The target was a UspA domain protein from Paraburkholderia, a member of the universal stress protein family. Its binding site centred on a largely hydrophobic strand near the C-terminus, flanked by loops and by helices bearing charged residues.

Target sequence: MYPRIMVAIDGSDTSKLALDEAIRIAKAGPSNVLAVLVFESEAEVVGYGGLVIPNSQVEELRATALSILGEAKETLDQNGVAGGGELIEKPSEKIDIATLLQQQAERWEANLVVLGTHGRRGLQRMVIGSVAESFVRQSNCPVLLVRGKG

Starting minibinder, 69 residues: MTRRERALAAARELGFSAAQLEGSEFLDEPERNENGQLIRYLALPDEDDPDIIYYVRVVFPDDDDEDDQ

Backbone model:
Amino acid sequence: MYPRIMVAIDGSDTSKLALDEAIRIAKAGPSNVLAVLVFESEAEVVGYGGLVIPNSQVEELRATALSILGEAKETLDQNGVAGGGELIEKPSEKIDIATLLQQQAERWEANLVVLGTHGRRGLQRMVIGSVAESFVRQSNCPVLLVRGKG
Amino acid sequence: MTRRERALAAARELGFSAAQLEGSEFLDEPERNENGQLIRYLALPDEDDPDIIYYVRVVFPDDDDEDDQ
Repeated sequence: MYPRIMVAIDGSDTSKLALDEAIRIAKAGPSNVLAVLVFESEAEVVGYGGLVIPNSQVEELRATALSILGEAKETLDQNGVAGGGELIEKPSEKIDIATLLQQQAERWEANLVVLGTHGRRGLQRMVIGSVAESFVRQSNCPVLLVRGKG
Repeated sequence: MTRRERALAAARELGFSAAQLEGSEFLDEPERNENGQLIRYLALPDEDDPDIIYYVRVVFPDDDDEDDQ
């Protein structure tokens, strides 16, 4: 039984599959699901080639991130699953997303972490995305990876 | 318990069906974490969509599996 299931989301089809699996597992027992989205507020501000991204564009990206979390929370509610959403702001390029996810899993005391991953079409090989790969190297908690078509 | 039996037990706890467990297999390349513990991934098929695959990460204690005599 997994009383606290954390799932990383980013609005992709693969992350939606991960949320669906977290919900399926949560329905088998009394579980809470925390949907976590890491928002990269600094990388876009620095800009490629030295350009600085205006604050209004950063706030627009934040609003999109919050909308994705809102949809995830609505999906939990529609399935009768207790839980919520958490936005984590990535403060700099020096801290990777996987580290922030591991820190959140530790703070929330997650018993299971569910992540989406990428697969090669037609080869049936697991190709772990950089975030999932980095997370699984750092963490010893139970991890479920979900691969979709992409 | 063997490593496969432990991995199947973990997958069963996650609610995978008997058919998914029977269709499961370890990925070929075992890994070790920073603590030296063995890690294997059990790959399980989705019952309906052949393009969806689940991977359950299983961490094995250092000495339990090698000393099962």

All structures and outcomes described here were computed, so each verdict reflects a prediction and not a measured affinity.

In the starting model, binder residues I53, Y55 and R57 of the third strand paired backbone to backbone with target R147, L145 and V143. Binder Y54 hydrogen-bonded to target E21, while the binder's first helix placed L14 against target Y2 and L112. Each round modified the best design so far, termed the template.

## Round 1: D51E and V59P

Predicted binding was much weaker with D51E and V59P. In the template, binder D51 formed a salt bridge with target K149, and binder V59 grazed target N140. The variant could not be placed reliably, so its contacts offered no explanation, and neither substitution could be singled out.

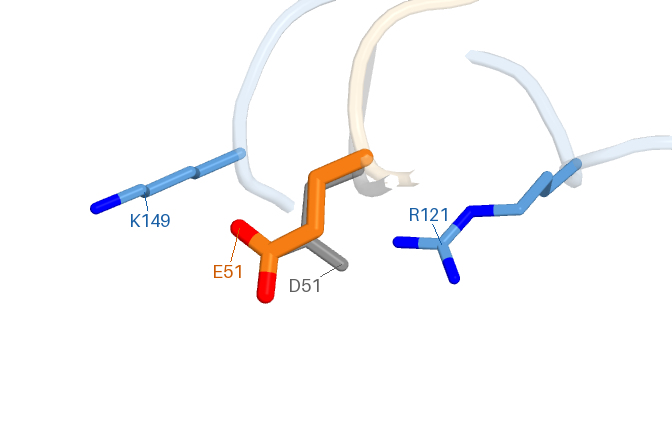
Binder D51E beside target R121 and K149, with the old side chain in gray, the new one in orange and target residues in blue. The close-ups each come from a single predicted structure, whose polar contacts are dashed; the discussion ignores those that don't recur across predictions.

## Round 2: D51M and Y54K

D51M with Y54K was expected to reduce affinity. Methionine gave up the salt bridge to target K149. Lysine replaced the tyrosine's hydrogen bond to target E21 with a salt bridge, but brought a positive charge near target R24. That repulsion and the lost interactions may have outweighed the gains, which included a salt bridge between binder E29 and target R125.

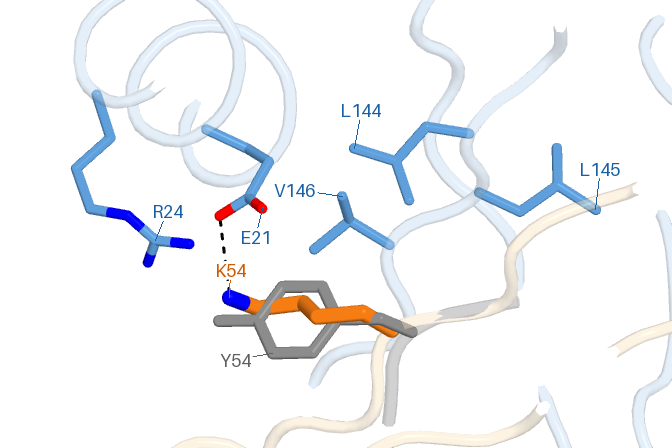
Binder Y54K with target E21, R24 and V146.

## Round 3: E34I

The single substitution E34I sharply lowered predicted affinity. This binder loop glutamate had only brushed target R137, yet the variant had no dependable binding mode. A branched hydrophobic residue may have suited the loop poorly, although so slight a contact did not explain the size of the loss.

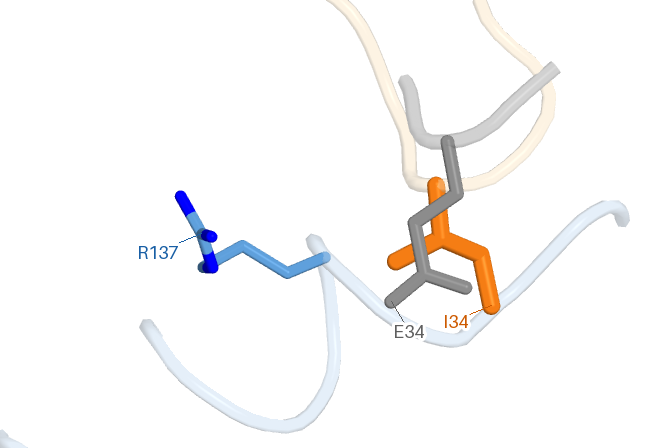
Binder E34I near target R137.

## Round 4: E34T, Y54F and R57F

Together, E34T, Y54F and R57F weakened predicted binding. Binder T34 remained marginal to target R137. Both phenylalanines preserved packing, but binder F54 lost the hydrogen bond to target E21, and binder F57 lost the arginine's bonds to the backbone of target V136, S139 and C141. New contacts, including a hydrogen bond from binder N35 to target N140, apparently did not compensate.

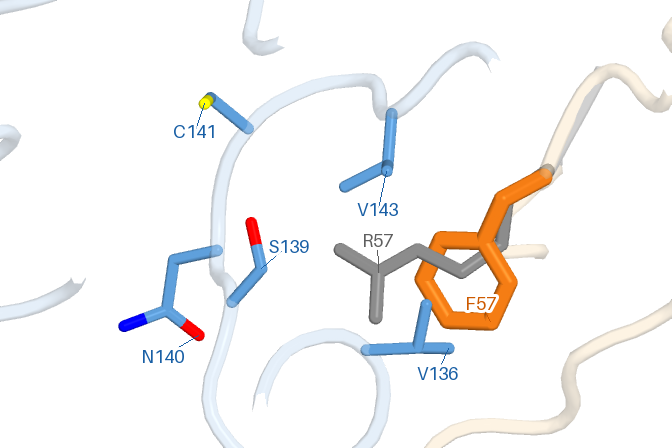
Binder R57F among target V136, S139, C141 and V143.

## Round 5: Y41R and I52Q

A large fall in predicted affinity followed Y41R and I52Q. Binder Y41 had rested against target M126 and L145, and binder I52 against target L17. No trustworthy complex emerged, plausibly because charged or polar groups were poor partners for these hydrophobic surfaces.

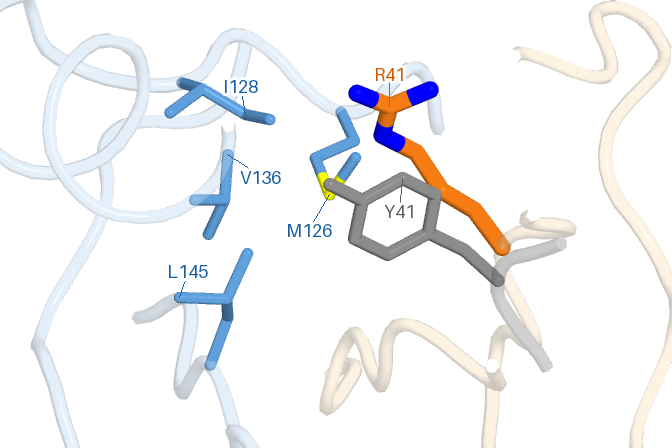
Binder Y41R, superimposed on the template's pose, near target M126 and L145.

## Round 6: D51E and Y54W

Combining D51E with Y54W made predicted binding far weaker. The original residues had engaged target K149 and E21, respectively, whereas the variant's placement was uncertain. Tryptophan may have been too bulky for the tyrosine's position against target E21 and V146, but its effect was not isolated.

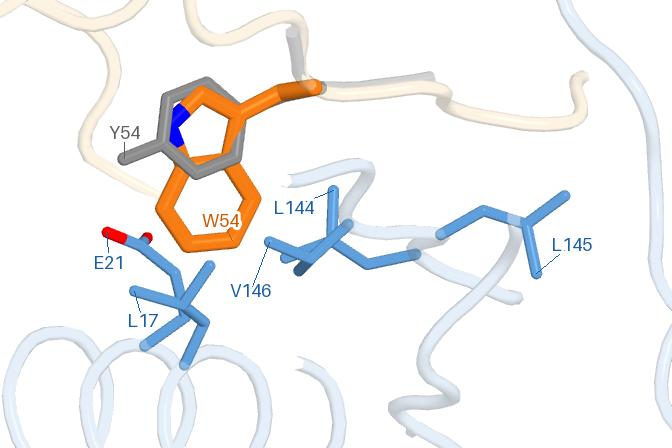
Binder Y54W, overlaid on the template's pose, with target L17, E21 and V146.

## Round 7: N35L and Y55F

N35L and Y55F were expected to reduce affinity greatly. Binder N35 had lain just within reach of target N140, while binder Y55 packed against target T117, M126, L145 and R147. Without a reliable model of the variant complex, the cost of a more hydrophobic loop could not be separated from that of removing the hydroxyl.

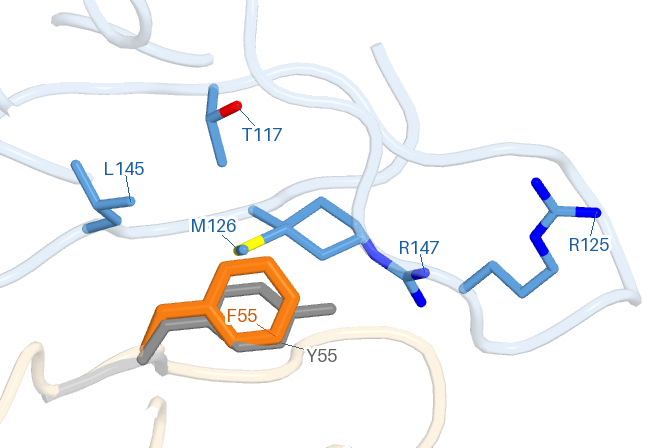
Binder Y55F, placed in the template's pose, with target T117, M126, L145 and R147.

## Round 8: D51E, Y54F and Y55D

Predicted affinity was essentially unchanged by D51E, Y54F and Y55D, and the template was retained. Binder E51 exchanged the salt bridge to target K149 for a backbone hydrogen bond, and binder F54 kept its packing without bonding to target E21. Binder D55 maintained strand pairing and formed a salt bridge with target R147, which may have offset these losses and reduced packing on target M126.

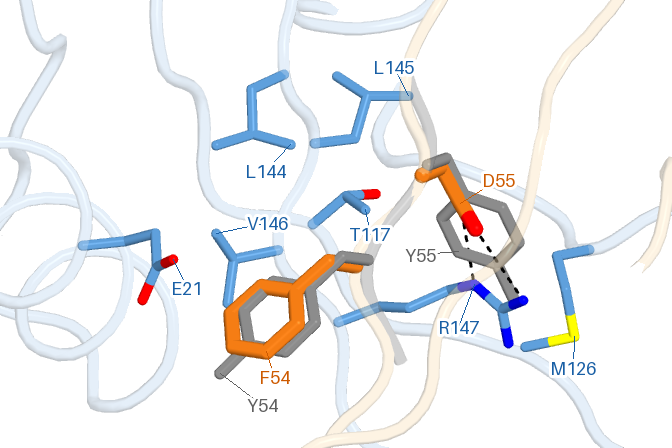
Binder Y55D and Y54F with target E21, M126, L145 and R147.

## Round 9: L14I and L27A

With L14I and L27A, predicted binding was weaker. Binder I14 still met target Y2 and reached target I25, but lost the packing on target L112 and the backbone hydrogen bond to target R24. The short binder A27 no longer reached target M126, and binder Y55 parted from target T117. Poorer hydrophobic contact at either substituted site could have been responsible.

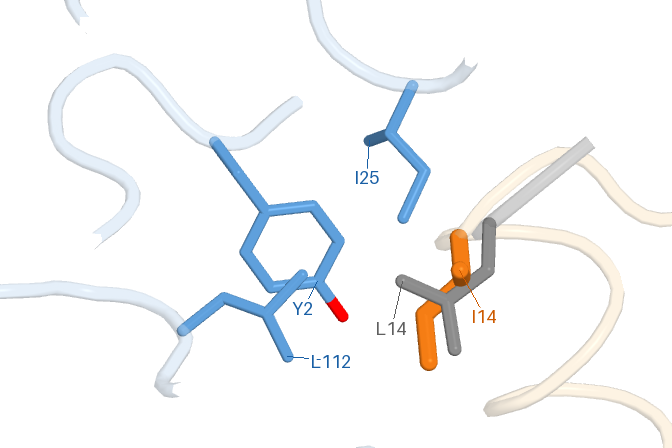
Binder L14I beside target Y2, I25 and L112.

## Round 10: N33T and Y55I

N33T paired with Y55I gave a much lower predicted affinity. Binder N33 had been peripheral, near target N140, whereas binder Y55 lay across target L145, R147 and their neighbours. Isoleucine could offer neither a broad ring nor a charge to pair with the arginine, but this explanation remained tentative because the variant had no well-defined pose.

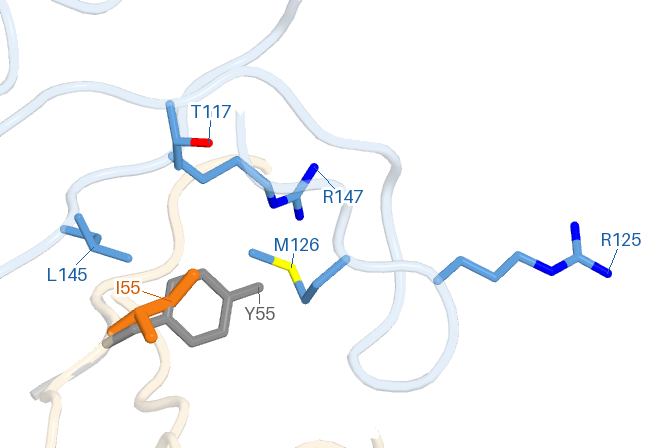
Binder Y55I with target T117, M126, L145 and R147.

## Round 11: Y54D

On its own, Y54D greatly weakened predicted binding. The tyrosine had packed against target E21 and V146 and hydrogen-bonded to the former. No credible complex was obtained with aspartate, which probably both removed that packing and set a negative charge beside the target glutamate.

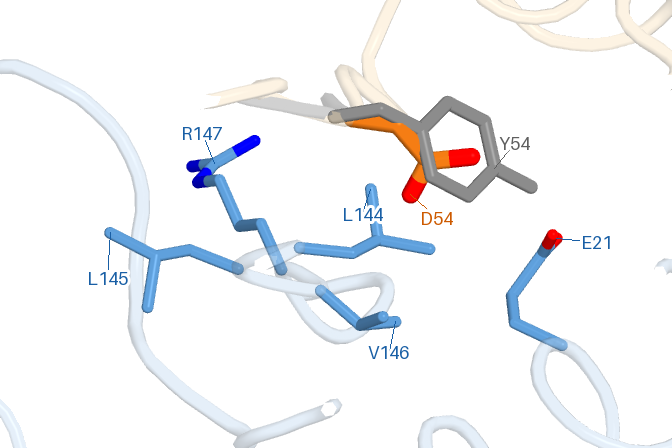
Binder Y54D near target E21, L144 and V146.

## Round 12: L14W and R57Q

Predicted affinity dropped steeply with L14W and R57Q. The variant could not be positioned with confidence. Tryptophan may have crowded the leucine's site at target Y2 and L112, while glutamine may have failed to replace the arginine's packing and hydrogen bonds around target V136.

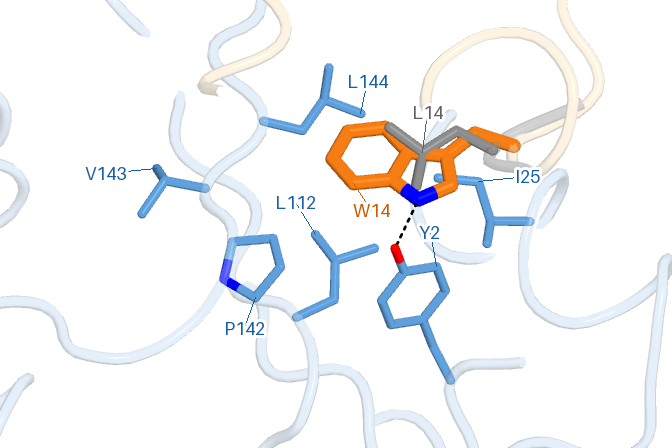
Binder L14W among target Y2, I25, L112 and L144.

## Round 13: L14F and I52V

L14F and I52V led to far weaker predicted binding, leaving the starting design as the template. The bound arrangement was again unresolved. An aromatic ring may have fitted poorly against target Y2 and L112, or the smaller valine may have loosened contact with target L17.

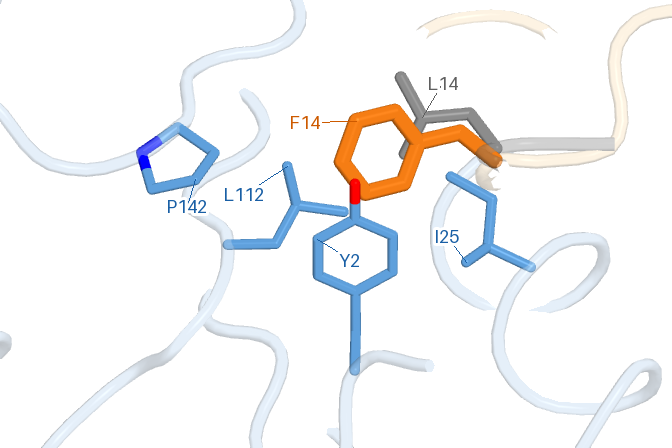
Binder L14F, superimposed on the template's pose, with target Y2, I25 and L112.

## Round 14: E13D

E13D was expected to enhance affinity and was carried forward. Binder E13 had hydrogen-bonded to the backbone of target M1 and packed against target Y2, whereas the shorter aspartate only skimmed both. Elsewhere, binder E25 gained packing with target L123, and binder F26 and L27 engaged target Q124. The benefit may therefore have come indirectly, from a shift in how the binder sat.

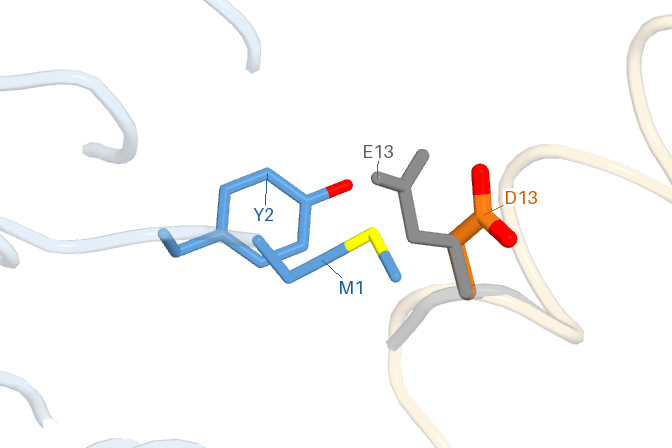
Binder E13D next to target M1 and Y2.

## Round 15: Y54F, Y55D and R57F

Y54F, Y55D and R57F left predicted binding about the same and were not adopted. Binder F54 lost the hydrogen bond to target E21 but added packing on target L144. Binder D55 traded the tyrosine's side-chain hydrogen bonds and some packing for a salt bridge with target R147. Binder F57 lay against target V136 and L145 without the arginine's side-chain bonds. Strand pairing persisted, and gains and losses appeared to cancel.

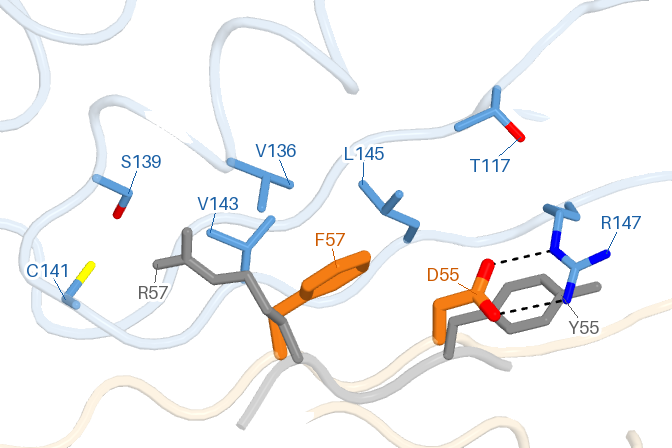
Binder Y55D and R57F with target V136, V143, L145 and R147.

## Round 16: D51E, R57F and V59P

Predicted binding was stronger with D51E, R57F and V59P, and all three entered the template. Binder E51 lost the salt bridge to target K149, while binder F57 kept the packing and strand pairing but not the arginine's other hydrogen bonds. Binder P59 settled against target N140, C141 and P142, where valine had made no stable contact.

This added packing was a plausible source of the gain. However, D51E and V59P had fared badly in round 1, so their effect seemed to depend on binder F57, D13 or both.

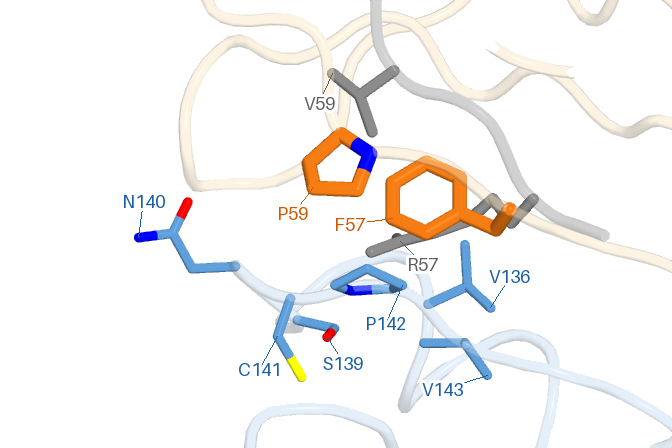
Binder R57F and V59P with target V136, N140, C141 and P142.

## Round 17: G23A and E34G

G23A and E34G raised predicted affinity, and both were kept. Binder position 23 made no lasting target contact before or after. Binder G34 lost the glutamate's backbone hydrogen bond to target R137, from which binder N33 also withdrew. The contacts thus did not explain the gain, although alanine may have stabilised the binder's second helix, or glycine eased a turn in the loop.

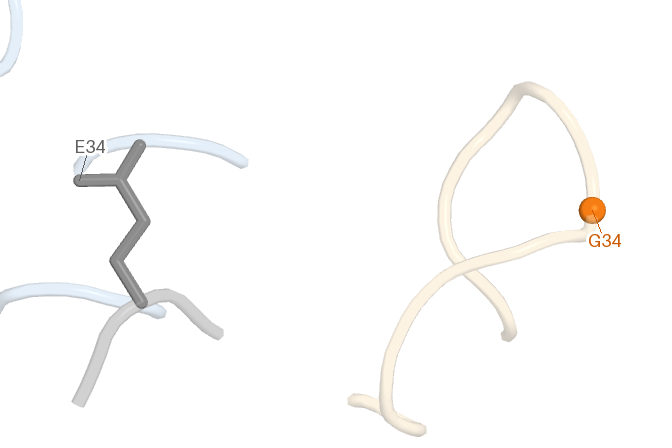
Binder E34G, with the old binder laid onto the new pose and no target residue close enough to be drawn.

## The resulting design and the target's preferences

The best design came from round 17 and carried E13D, G23A, E34G, D51E, R57F and V59P. Its interface was modelled with confidence, and its predicted binding was far stronger than that of the starting design.

Final sequence: MTRRERALAAARDLGFSAAQLEASEFLDEPERNGNGQLIRYLALPDEDDPEIIYYVFVPFPDDDDEDDQ

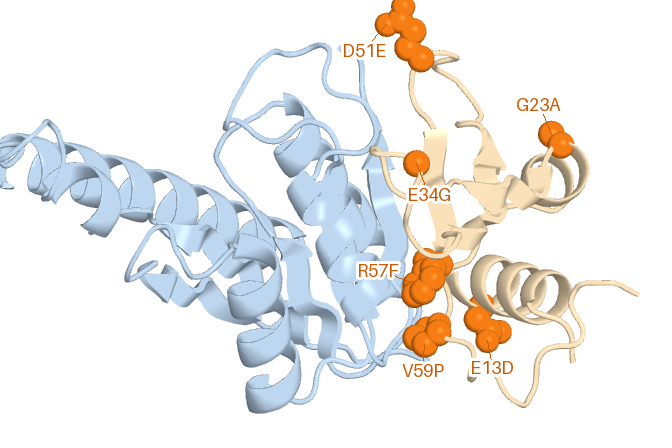
The whole final complex, with the target in pale blue, the binder in pale orange and side chains that differ from the start as orange spheres.

The predictions favored a binder strand paired through positions 53, 55 and 57 with target R147, L145 and V143. At binder position 54 they favored tyrosine, which combined packing with a hydrogen bond to target E21, though phenylalanine was tolerated in some combinations. Position 55 accommodated tyrosine or, alongside other substitutions, an aspartate paired with target R147. Phenylalanine at 57, against target V136, was favored only in the combination that included proline at 59, against target N140 to P142.

Around the strand, the predictions favored retaining binder L14 against target Y2, I25 and L112, and binder I52 against target L17. They also favored aspartate at binder position 13, and alanine at 23 together with glycine at 34.

The clearest binder residues to avoid were aspartate at 54 and isoleucine at 34, each tested alone. Isoleucine or aromatic rings at 14, arginine at 41, lysine or tryptophan at 54, and phenylalanine or isoleucine at 55 also accompanied weaker predicted binding, but always with a second substitution. Overall, the predictions favored intact strand pairing flanked by well-fitted hydrophobic side chains, and a new salt bridge did not ensure an improvement.